# Changing an antibody against an Actinomycetota transcriptional regulator

The target is a transcriptional regulator from Actinomycetota: MSTPLYQLKAEFFKTLGHPARIRVLELLSEREHAVAEMLPEVGIEPAHLSQQLAVLRRANLVVSRKEGSTVYYSLTSPQVAELLRVARGILSGVLAGQAELLADLRAGQSEPGTEGA

The starting antibody Fv, with its heavy and light chains each numbered sequentially: VH: EVQLVQSGAEVKKPGESLKISCKGSGYDFTNYWIGWVRQMPGKGLEWMGMILPQISNTYYSEKFKVQVTISADKSISTAYLQWSSLKASDTAMYYCARSNQRKSHALDYWGQGTLVTVSS VL: DIVMTQTPLSLSVTPGQPASISCRSSQSLVGLTGTNLLHWYLQKPGQSPQLLIYEASNRASGVPDRFSGSGSGTDFTLKISRVEAEDVGVYYCMQSLLTPVTFGQGTKVEIK

Predicted structure:
Amino acid sequence: MSTPLYQLKAEFFKTLGHPARIRVLELLSEREHAVAEMLPEVGIEPAHLSQQLAVLRRANLVVSRKEGSTVYYSLTSPQVAELLRVARGILSGVLAGQAELLADLRAGQSEPGTEGA
Amino acid sequence: EVQLVQSGAEVKKPGESLKISCKGSGYDFTNYWIGWVRQMPGKGLEWMGMILPQISNTYYSEKFKVQVTISADKSISTAYLQWSSLKASDTAMYYCARSNQRKSHALDYWGQGTLVTVSS
Amino acid sequence: DIVMTQTPLSLSVTPGQPASISCRSSQSLVGLTGTNLLHWYLQKPGQSPQLLIYEASNRASGVPDRFSGSGSGTDFTLKISRVEAEDVGVYYCMQSLLTPVTFGQGTKVEIK
């Protein structure tokens, strides 16, 4: 391998760094989905979803199978779901801290009318 | 109908190698994870690991990671569980089961089990 | 690892009476899109386990409607509305949220 692992990790996170791809991976974290099932949950045009699935497939993060005319996608690794769960935990902590700070700032303010009125 | 047929019971001595098999039929074998579950005599169920034959991705419980090898041969729709050196504590019933991704990886079909007896 | 704890470990039931089995997990089994990743199996004497309930509340194909599952998060229940002789065996809960996949210790159901 000519590429250092930390550079491969960076490319991996860039692959995850798209809202539609994150949403696809979240849906697949629980069970496989048909493309038609993912469309309303991801909320993008069918051609765009197809492009995002192609990106994920080229990165070896998803595989597909056919059942009749239906194509189902699933994760190649249960660890992708575990990673997304950890990321949610980190983000929840960050967002809770920001909400607390905003509430403190609003509680510490007084309007001139309130004070003078 | 989905079937998982396992190889027959084995009687072995400590230190011997063993490879048991699980053949899937009635479905597209390569598209589903196959898990291996151990049941020691009189005990409950322990998940050992799983493989997706389509891409050979394999995951192990840490307890079993260095003790067994899980593999598959998709050309004959068969998964394998292998020991390089058996111990008496490996005496157990071993099941293969299909992990159904449509059902959140519930194990929806099970093999009949392979009894492995390891004694001196 | 997620620890799965079943109660009771043994249950003796009069035929035709209800039975209830509890499964508690050491952490929430709710997935990223809200599904409870908890499944129930029955292992009848001398047989392989068979899937009864998947995703906490969905009956597997061919499972009689006297079996029902409920619960969310960390607390789950399997109910048999009227126990029959063929329901004898060991019942296991299993989580598929995290690897390694883990089972409860089992609940043996007998007819008295």
């Amino acid at each position: 391998m000519s590429t250092p692992l930390y550079q491969l990790k960076a490319e991996f996170f860039k692959t995850l760094g798209h809202p539609a791809r994150i949403r696809v991976l979240e849906l697949l974290s629980e069970r496989e989905h048909a493309v038609a099932e993912m469309l309303p949950e991801v909320g993008i045009e069918p051609a765009h979803l197809s492009q995002q699935l192609a990106v994920l497939r080229r990165a070896n993060l998803v595989v597909s199978r056919k059942e009749g005319s239906t194509v189902y996608y699933s994760l190649t690794s249960p660890q992708v779901a575990e990673l997304l769960r950890v990321a949610r935990g980190i983000l929840s902590g960050v967002l809770a801290g920001q909400a607390e700070l905003l509430a403190d700032l609003r509680a510490g303010q007084s309007e001139p009318g309130t004070e003078g009125a | 109908e989905v079937q998982l047929v396992q190889s027959g019971a084995e009687v072995k001595k400590p230190g011997e190698s063993l490879k048991i098999s699980c053949k899937g039929s009635g479905y597209d074998f390569t598209n589903y994870w196959i898990g291996w579950v151990r049941q020691m005599p009189g005990k409950g169920l322990e998940w050992m690991g799983m493989i997706l034959p389509q891409i050979s991705n394999t995951y192990y419980s840490e307890k079993f990671k260095v003790q067994v090898t899980i593999s598959a041969d998709k050309s004959i729709s068969t998964a394998y569980l292998q020991w390089s050196s058996l111990k008496a504590s490996d005496t157990a019933m071993y099941y293969c089961a299909r992990s159904n991704q449509r059902k959140s990886h519930a194990l929806d079909y099970w093999g009949q089990g392979t009894l492995v007896t390891v004694s001196s | 690892d997620i620890v799965m704890t079943q109660t009771p470990l043994s249950l003796s039931v009069t035929p035709g009476q209800p039975a209830s089995i509890s499964c508690r997990s050491s952490q929430s089994l709710v997935g990223l899109t809200g599904t409870n990743l908890l499944h129930w199996y029955l292992q009848k004497p001398g047989q392989s386990p068979q899937l009864l309930i998947y995703e906490a509340s969905n009956r597997a194909s061919g499972v009689p409607d006297r079996f029902s599952g409920s619960g969310s998060g960390t607390d789950f229940t399997l109910k048999i509305s009227r126990v029959e002789a063929e329901d004898v065996g060991v019942y296991y809960c299993m989580q598929s949220l995290l690897t390694p996949v883990t089972f409860g210790q089992g609940t043996k159901v007998e007819i008295k």

Every structure and outcome here is a model's prediction, and none is a laboratory measurement.

1. Light L32 rests against target E26, L84, R85 and R88, and its backbone hydrogen-bonds to target E30 and R88. What does light L32Q do? Prediction: The variant is a poorer predicted binder than the start, which remains the running best. Glutamine bonds to the backbone of target L84 but loses both arginines. Leucine probably fits better against the nonpolar stretches of these side chains.

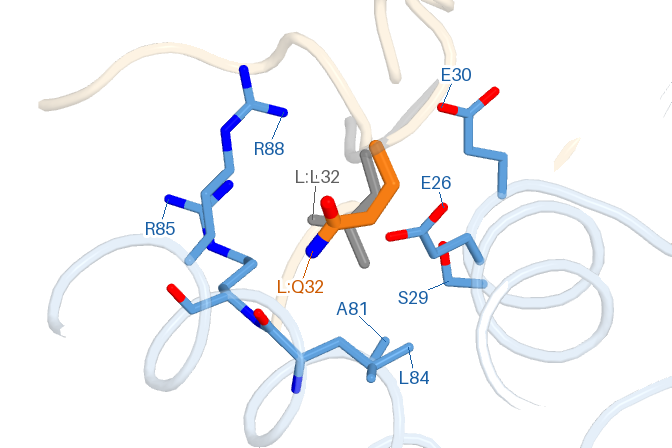
Light L32Q near target E26, L84, R85 and R88, with the old side chain gray, the new one orange and target residues blue. The close-ups each come from a single predicted structure, whose polar contacts are dashed; the text counts only contacts that most of the models share.

2. Heavy R102 forms a salt bridge with target E37, bonds to the backbone of target E32, and lies against target E32 and Y72. How does heavy R102K fare? Prediction: Predicted affinity decreases sharply. Lysine loses the hydrogen bond and pairs with target E67 instead of E37. Positive charge alone seems insufficient without arginine's reach and branched hydrogen-bonding tip.

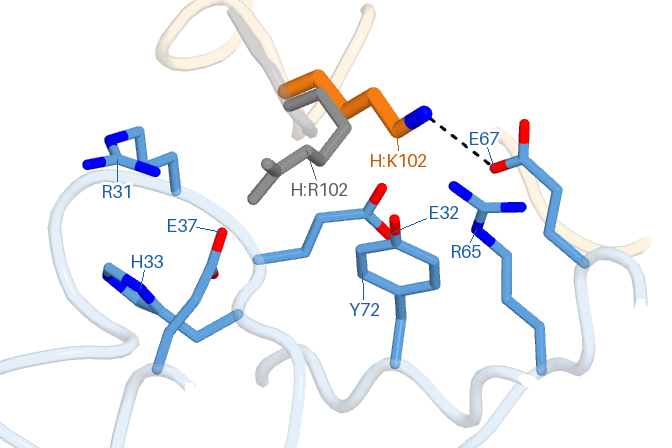
Heavy R102K with target E32, E37, E67 and Y72.

3. The same arginine also sits near the like charge of target R31. What about the uncharged ring of heavy R102Y? Prediction: The predicted effect is strongly negative. Tyrosine still touches target E32 and Y72, but makes neither the salt bridge nor the backbone bond. Those losses apparently outweigh any relief from repulsion.

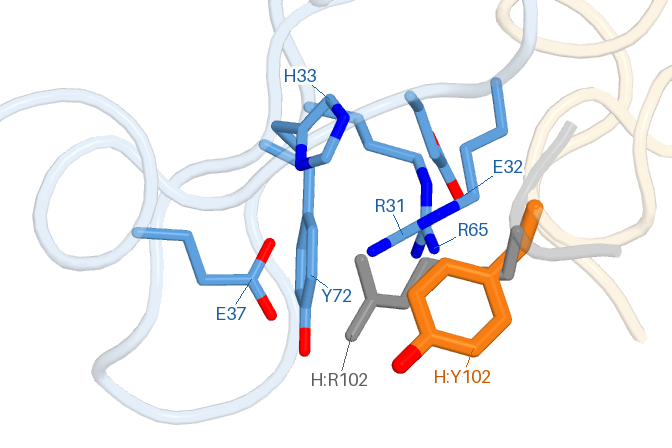
Heavy R102Y with target R31, E32, E37 and Y72.

4. Heavy I55 contacts target V63 and T76, while light L98 leans on target E82. What follows from heavy I55S together with light L98N? Prediction: The pair is predicted to impair binding. The serine has no stable contact, while the asparagine and the light L97 backbone both bond to target R85. Lost isoleucine packing may outweigh the new bonds, though neither change is tested alone.

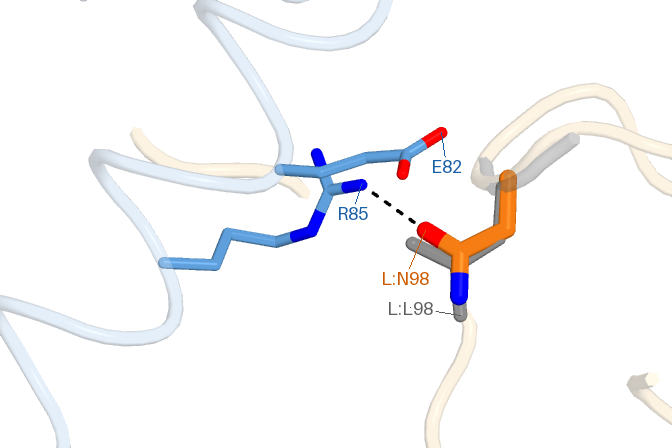
Light L98N beside target E82 and R85.

5. Suppose only the leucine against target E82 changes, as light L98S? Prediction: Predicted affinity increases, and this variant becomes the running best. Serine only grazes target E82 and R85, but the light L97 backbone gains a hydrogen bond to that arginine. Removing a greasy side chain from this charged patch may let the loop settle more favorably.

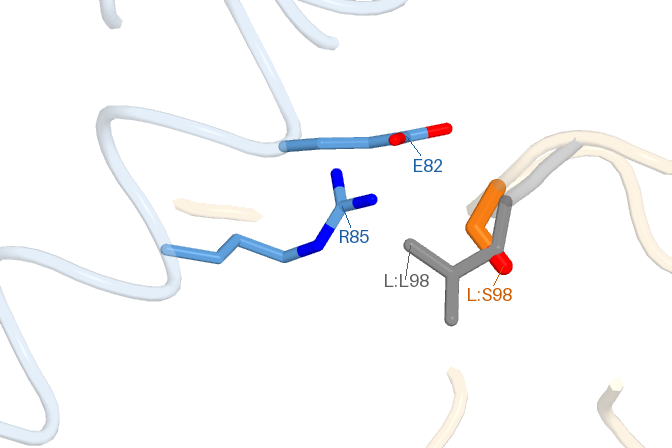
Light L98S beside target E82 and R85.

6. With light S98 carried forward, light L32 still nestles among target E26, L84, R85 and R88. What does light L32Q do now? Prediction: The variant is less likely to bind, by the model. Glutamine bonds to target R88 but packs only against target E26, and heavy Y32 loses a bond to target R65. Reduced packing is the likely cause in both backgrounds.

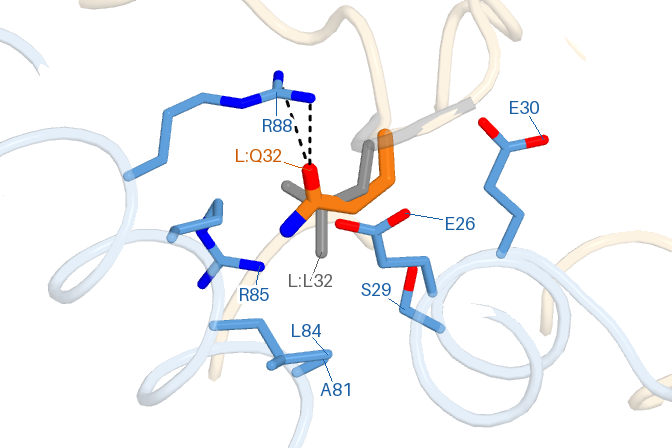
Light L32Q among target E26, E30, L84, R85 and R88.

7. Heavy Q101 lies against target E32, and their backbones share a hydrogen bond. What is the effect of heavy Q101D? Prediction: Predicted affinity is about unchanged, so glutamine stays. Aspartate keeps that bond, adds another to the same target backbone and touches target R31, while heavy Y32 loses its bond to target R65. The gains and losses may cancel.

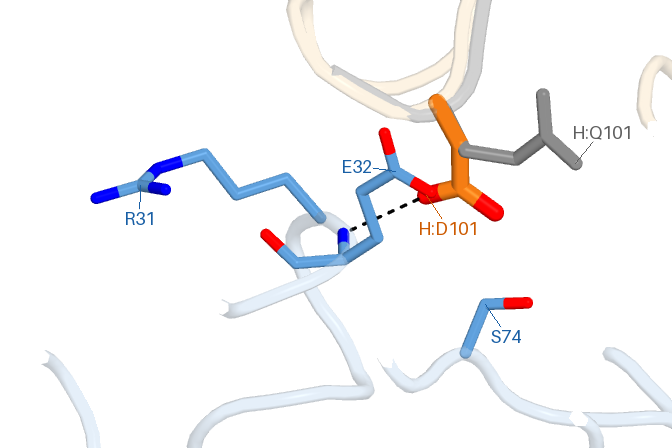
Heavy Q101D with target R31, E32 and S74.

8. Heavy Y32 bonds to target R65, and light T33 touches target E26 and L27 while bonding to target E30. What happens with heavy Y32R plus light T33N? Prediction: The predicted effect is positive, and both changes enter the running best. Asparagine gives up the side-chain bond to target E30 but gains bonds to target R23 and the target E26 backbone. The new arginine loses tyrosine's bond and sits near the like charge of target R65. Asparagine's wider polar network could explain the gain, but the two contributions cannot be separated.

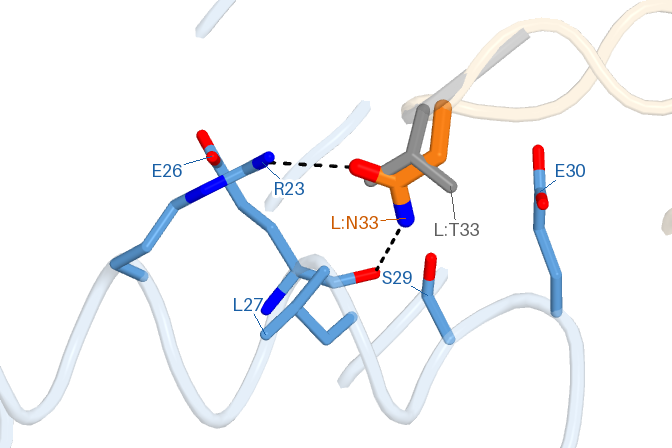
Light T33N with target R23, E26, L27 and E30.

9. Heavy Q54 rests on the nonpolar target V63. How does heavy Q54F compare? Prediction: The variant is a poorer predicted binder. Phenylalanine touches the same valine and finds no additional partner. The contacts offer no clear explanation for the decline.

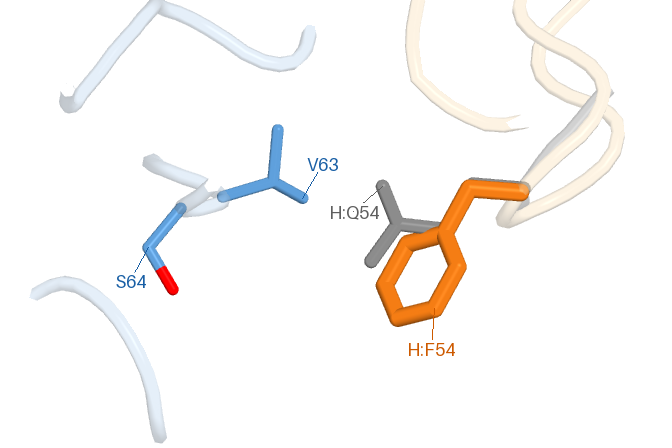
Heavy Q54F beside target V63 and S64.

10. Heavy S104 hydrogen-bonds to the backbone of target E30. What comes of heavy S104R? Prediction: This change is predicted to impair binding severely. Arginine forms a salt bridge with target E30, but loses the backbone bond and presses against the positive target R31. A small polar side chain probably suits this spot better than a long charged one.

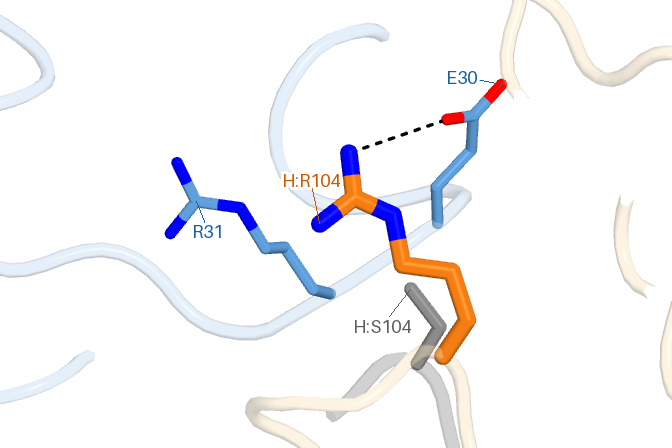
Heavy S104R beside target E30 and R31.

11. Heavy R102 engages target E32, E37 and Y72, and light N33 engages target R23, E26, L27 and E30. What if both become aromatic, through heavy R102W and light N33Y? Prediction: The variant is far less likely to bind, by the model. It cannot be placed reliably on the target, so its contacts are unknown. Bulky rings may disrupt either polar network, or both.

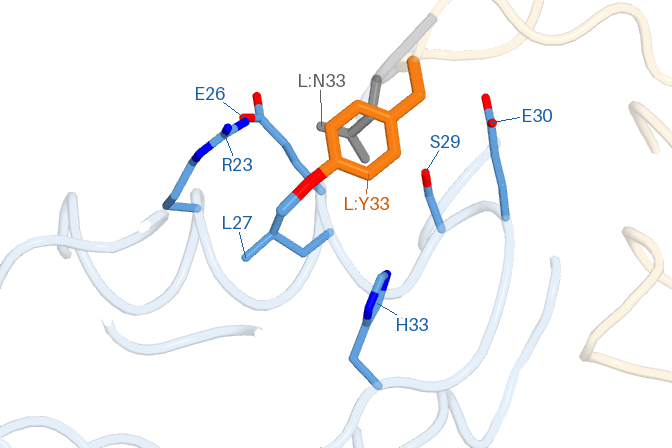
Light N33Y with target R23, E26, L27 and E30.

12. Heavy N57 bonds to the backbone of target T76. How does the similarly sized leucine of heavy N57L do? Prediction: Predicted affinity decreases. Leucine touches target T76, but its side chain cannot hydrogen-bond. Heavy Y59 picks up a bond to that backbone, and light N33 loses contact with target L27. The substitute bond apparently fails to make up the losses.

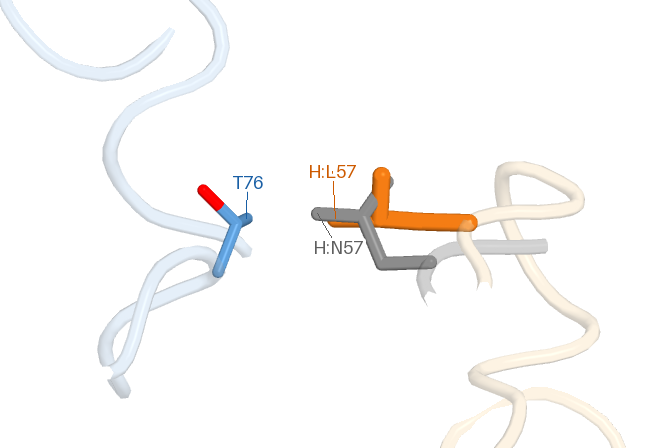
Heavy N57L beside target T76.

13. Heavy H105 just brushes target E30, while light T99 touches target P78 and bonds to target E82 through backbone and side chain. What do heavy H105N and light T99Y do together? Prediction: The predicted effect is roughly neutral, and neither is kept. Asparagine stays at the fringe, and tyrosine retains target P78 but loses the bonds to target E82. Those bonds may be dispensable, or their loss may be offset within the pair.

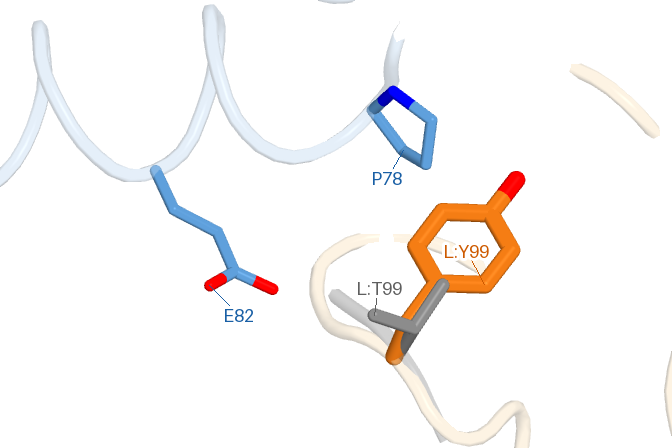
Light T99Y with target P78 and E82.

14. Light S98 makes only glancing contact with target E82 and R85. What does light S98E bring? Prediction: Predicted affinity holds about level, so serine stays. Glutamate forms a salt bridge with target R85 and lies against target E82. The attraction may be balanced by the neighboring negative charge and the cost of shedding water.

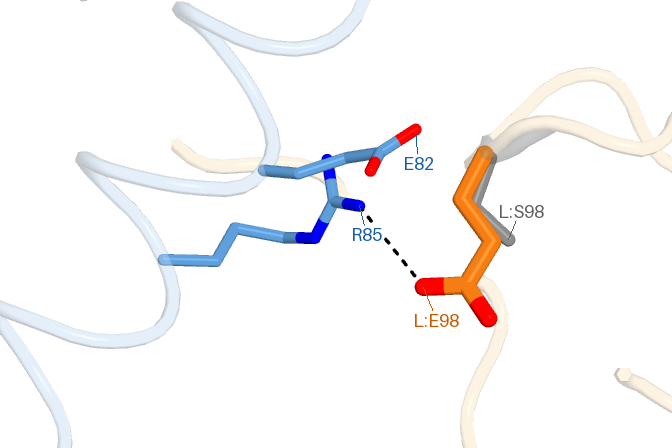
Light S98E beside target E82 and R85.

15. Heavy R102 bonds to target E32 and E37, while light L97 rests on target R85 and bonds to it through its backbone. What about heavy R102L with light L97V? Prediction: The predicted effect is negative. The new leucine touches target E32 and Y72, and valine touches target R85, but the salt bridge and both hydrogen bonds disappear. Packing alone seems a weak substitute, although the cost cannot be assigned to either change.

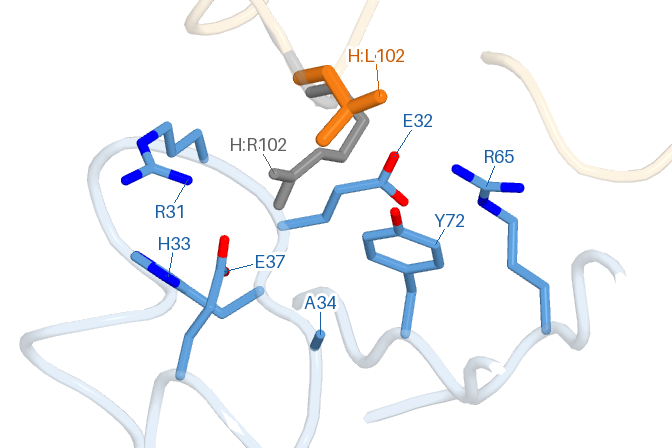
Heavy R102L with target R31, E32, E37 and Y72.

16. Heavy Q101 still pairs backbone to backbone with target E32 and lies against it. Where does heavy Q101R lead? Prediction: It makes a poorer predicted binder. Arginine keeps those contacts and adds packing and a hydrogen bond with target S74, so the contacts do not explain the result. Since aspartate is tolerated, extra length or positive charge may be responsible.

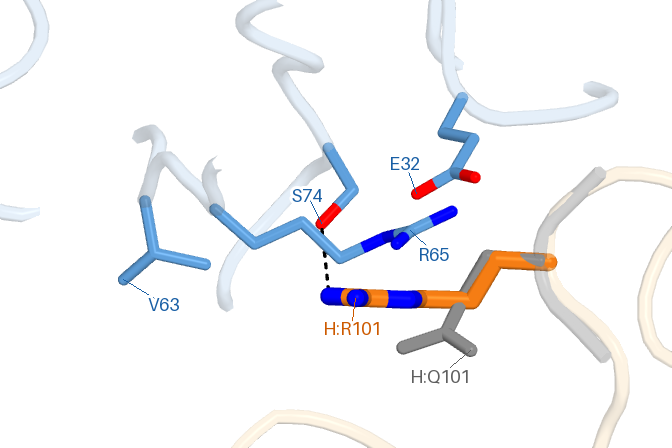
Heavy Q101R with target E32, V63, R65 and S74.

The best design overall carries heavy Y32R, light T33N and light L98S, and is a better predicted binder than the start, with a confidently modelled interface: VH: EVQLVQSGAEVKKPGESLKISCKGSGYDFTNRWIGWVRQMPGKGLEWMGMILPQISNTYYSEKFKVQVTISADKSISTAYLQWSSLKASDTAMYYCARSNQRKSHALDYWGQGTLVTVSS VL: DIVMTQTPLSLSVTPGQPASISCRSSQSLVGLNGTNLLHWYLQKPGQSPQLLIYEASNRASGVPDRFSGSGSGTDFTLKISRVEAEDVGVYYCMQSLSTPVTFGQGTKVEIK

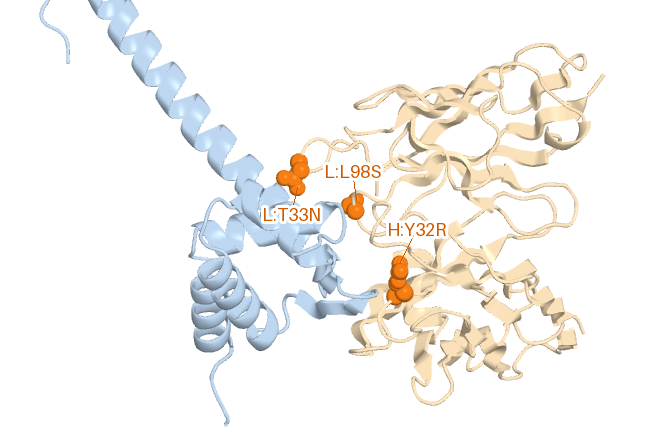
The whole final complex, with the target pale blue, the binder pale orange and side chains that differ from the start as orange spheres.

What, then, does this target want? Around target E30, E32 and E37, the predictions favor precise polar contacts: arginine at heavy 102 and a small hydrogen-bonding serine at heavy 104. Heavy 101 accepts glutamine or aspartate. Against the target's helices, they favor leucine at light 32 for packing, and serine or glutamate over leucine at light 98. Asparagine at light 33 is favored together with arginine at heavy 32.

Near target V63 and T76, the predictions favor glutamine at heavy 54, the backbone-bonding asparagine at heavy 57 and, less certainly, isoleucine at heavy 55. Heavy W33, M50 and Y59 cover target T76 through Q79, and light G34 and T35 bond to target E30, though no variant tests them.

The predictions argue against replacing heavy R102, even with lysine, and against arginine at heavy 101 or 104, phenylalanine at heavy 54, leucine at heavy 57 and glutamine at light 32. On this surface of mixed charges, they favor keeping hydrogen bonds to the target's backbone over adding new salt bridges.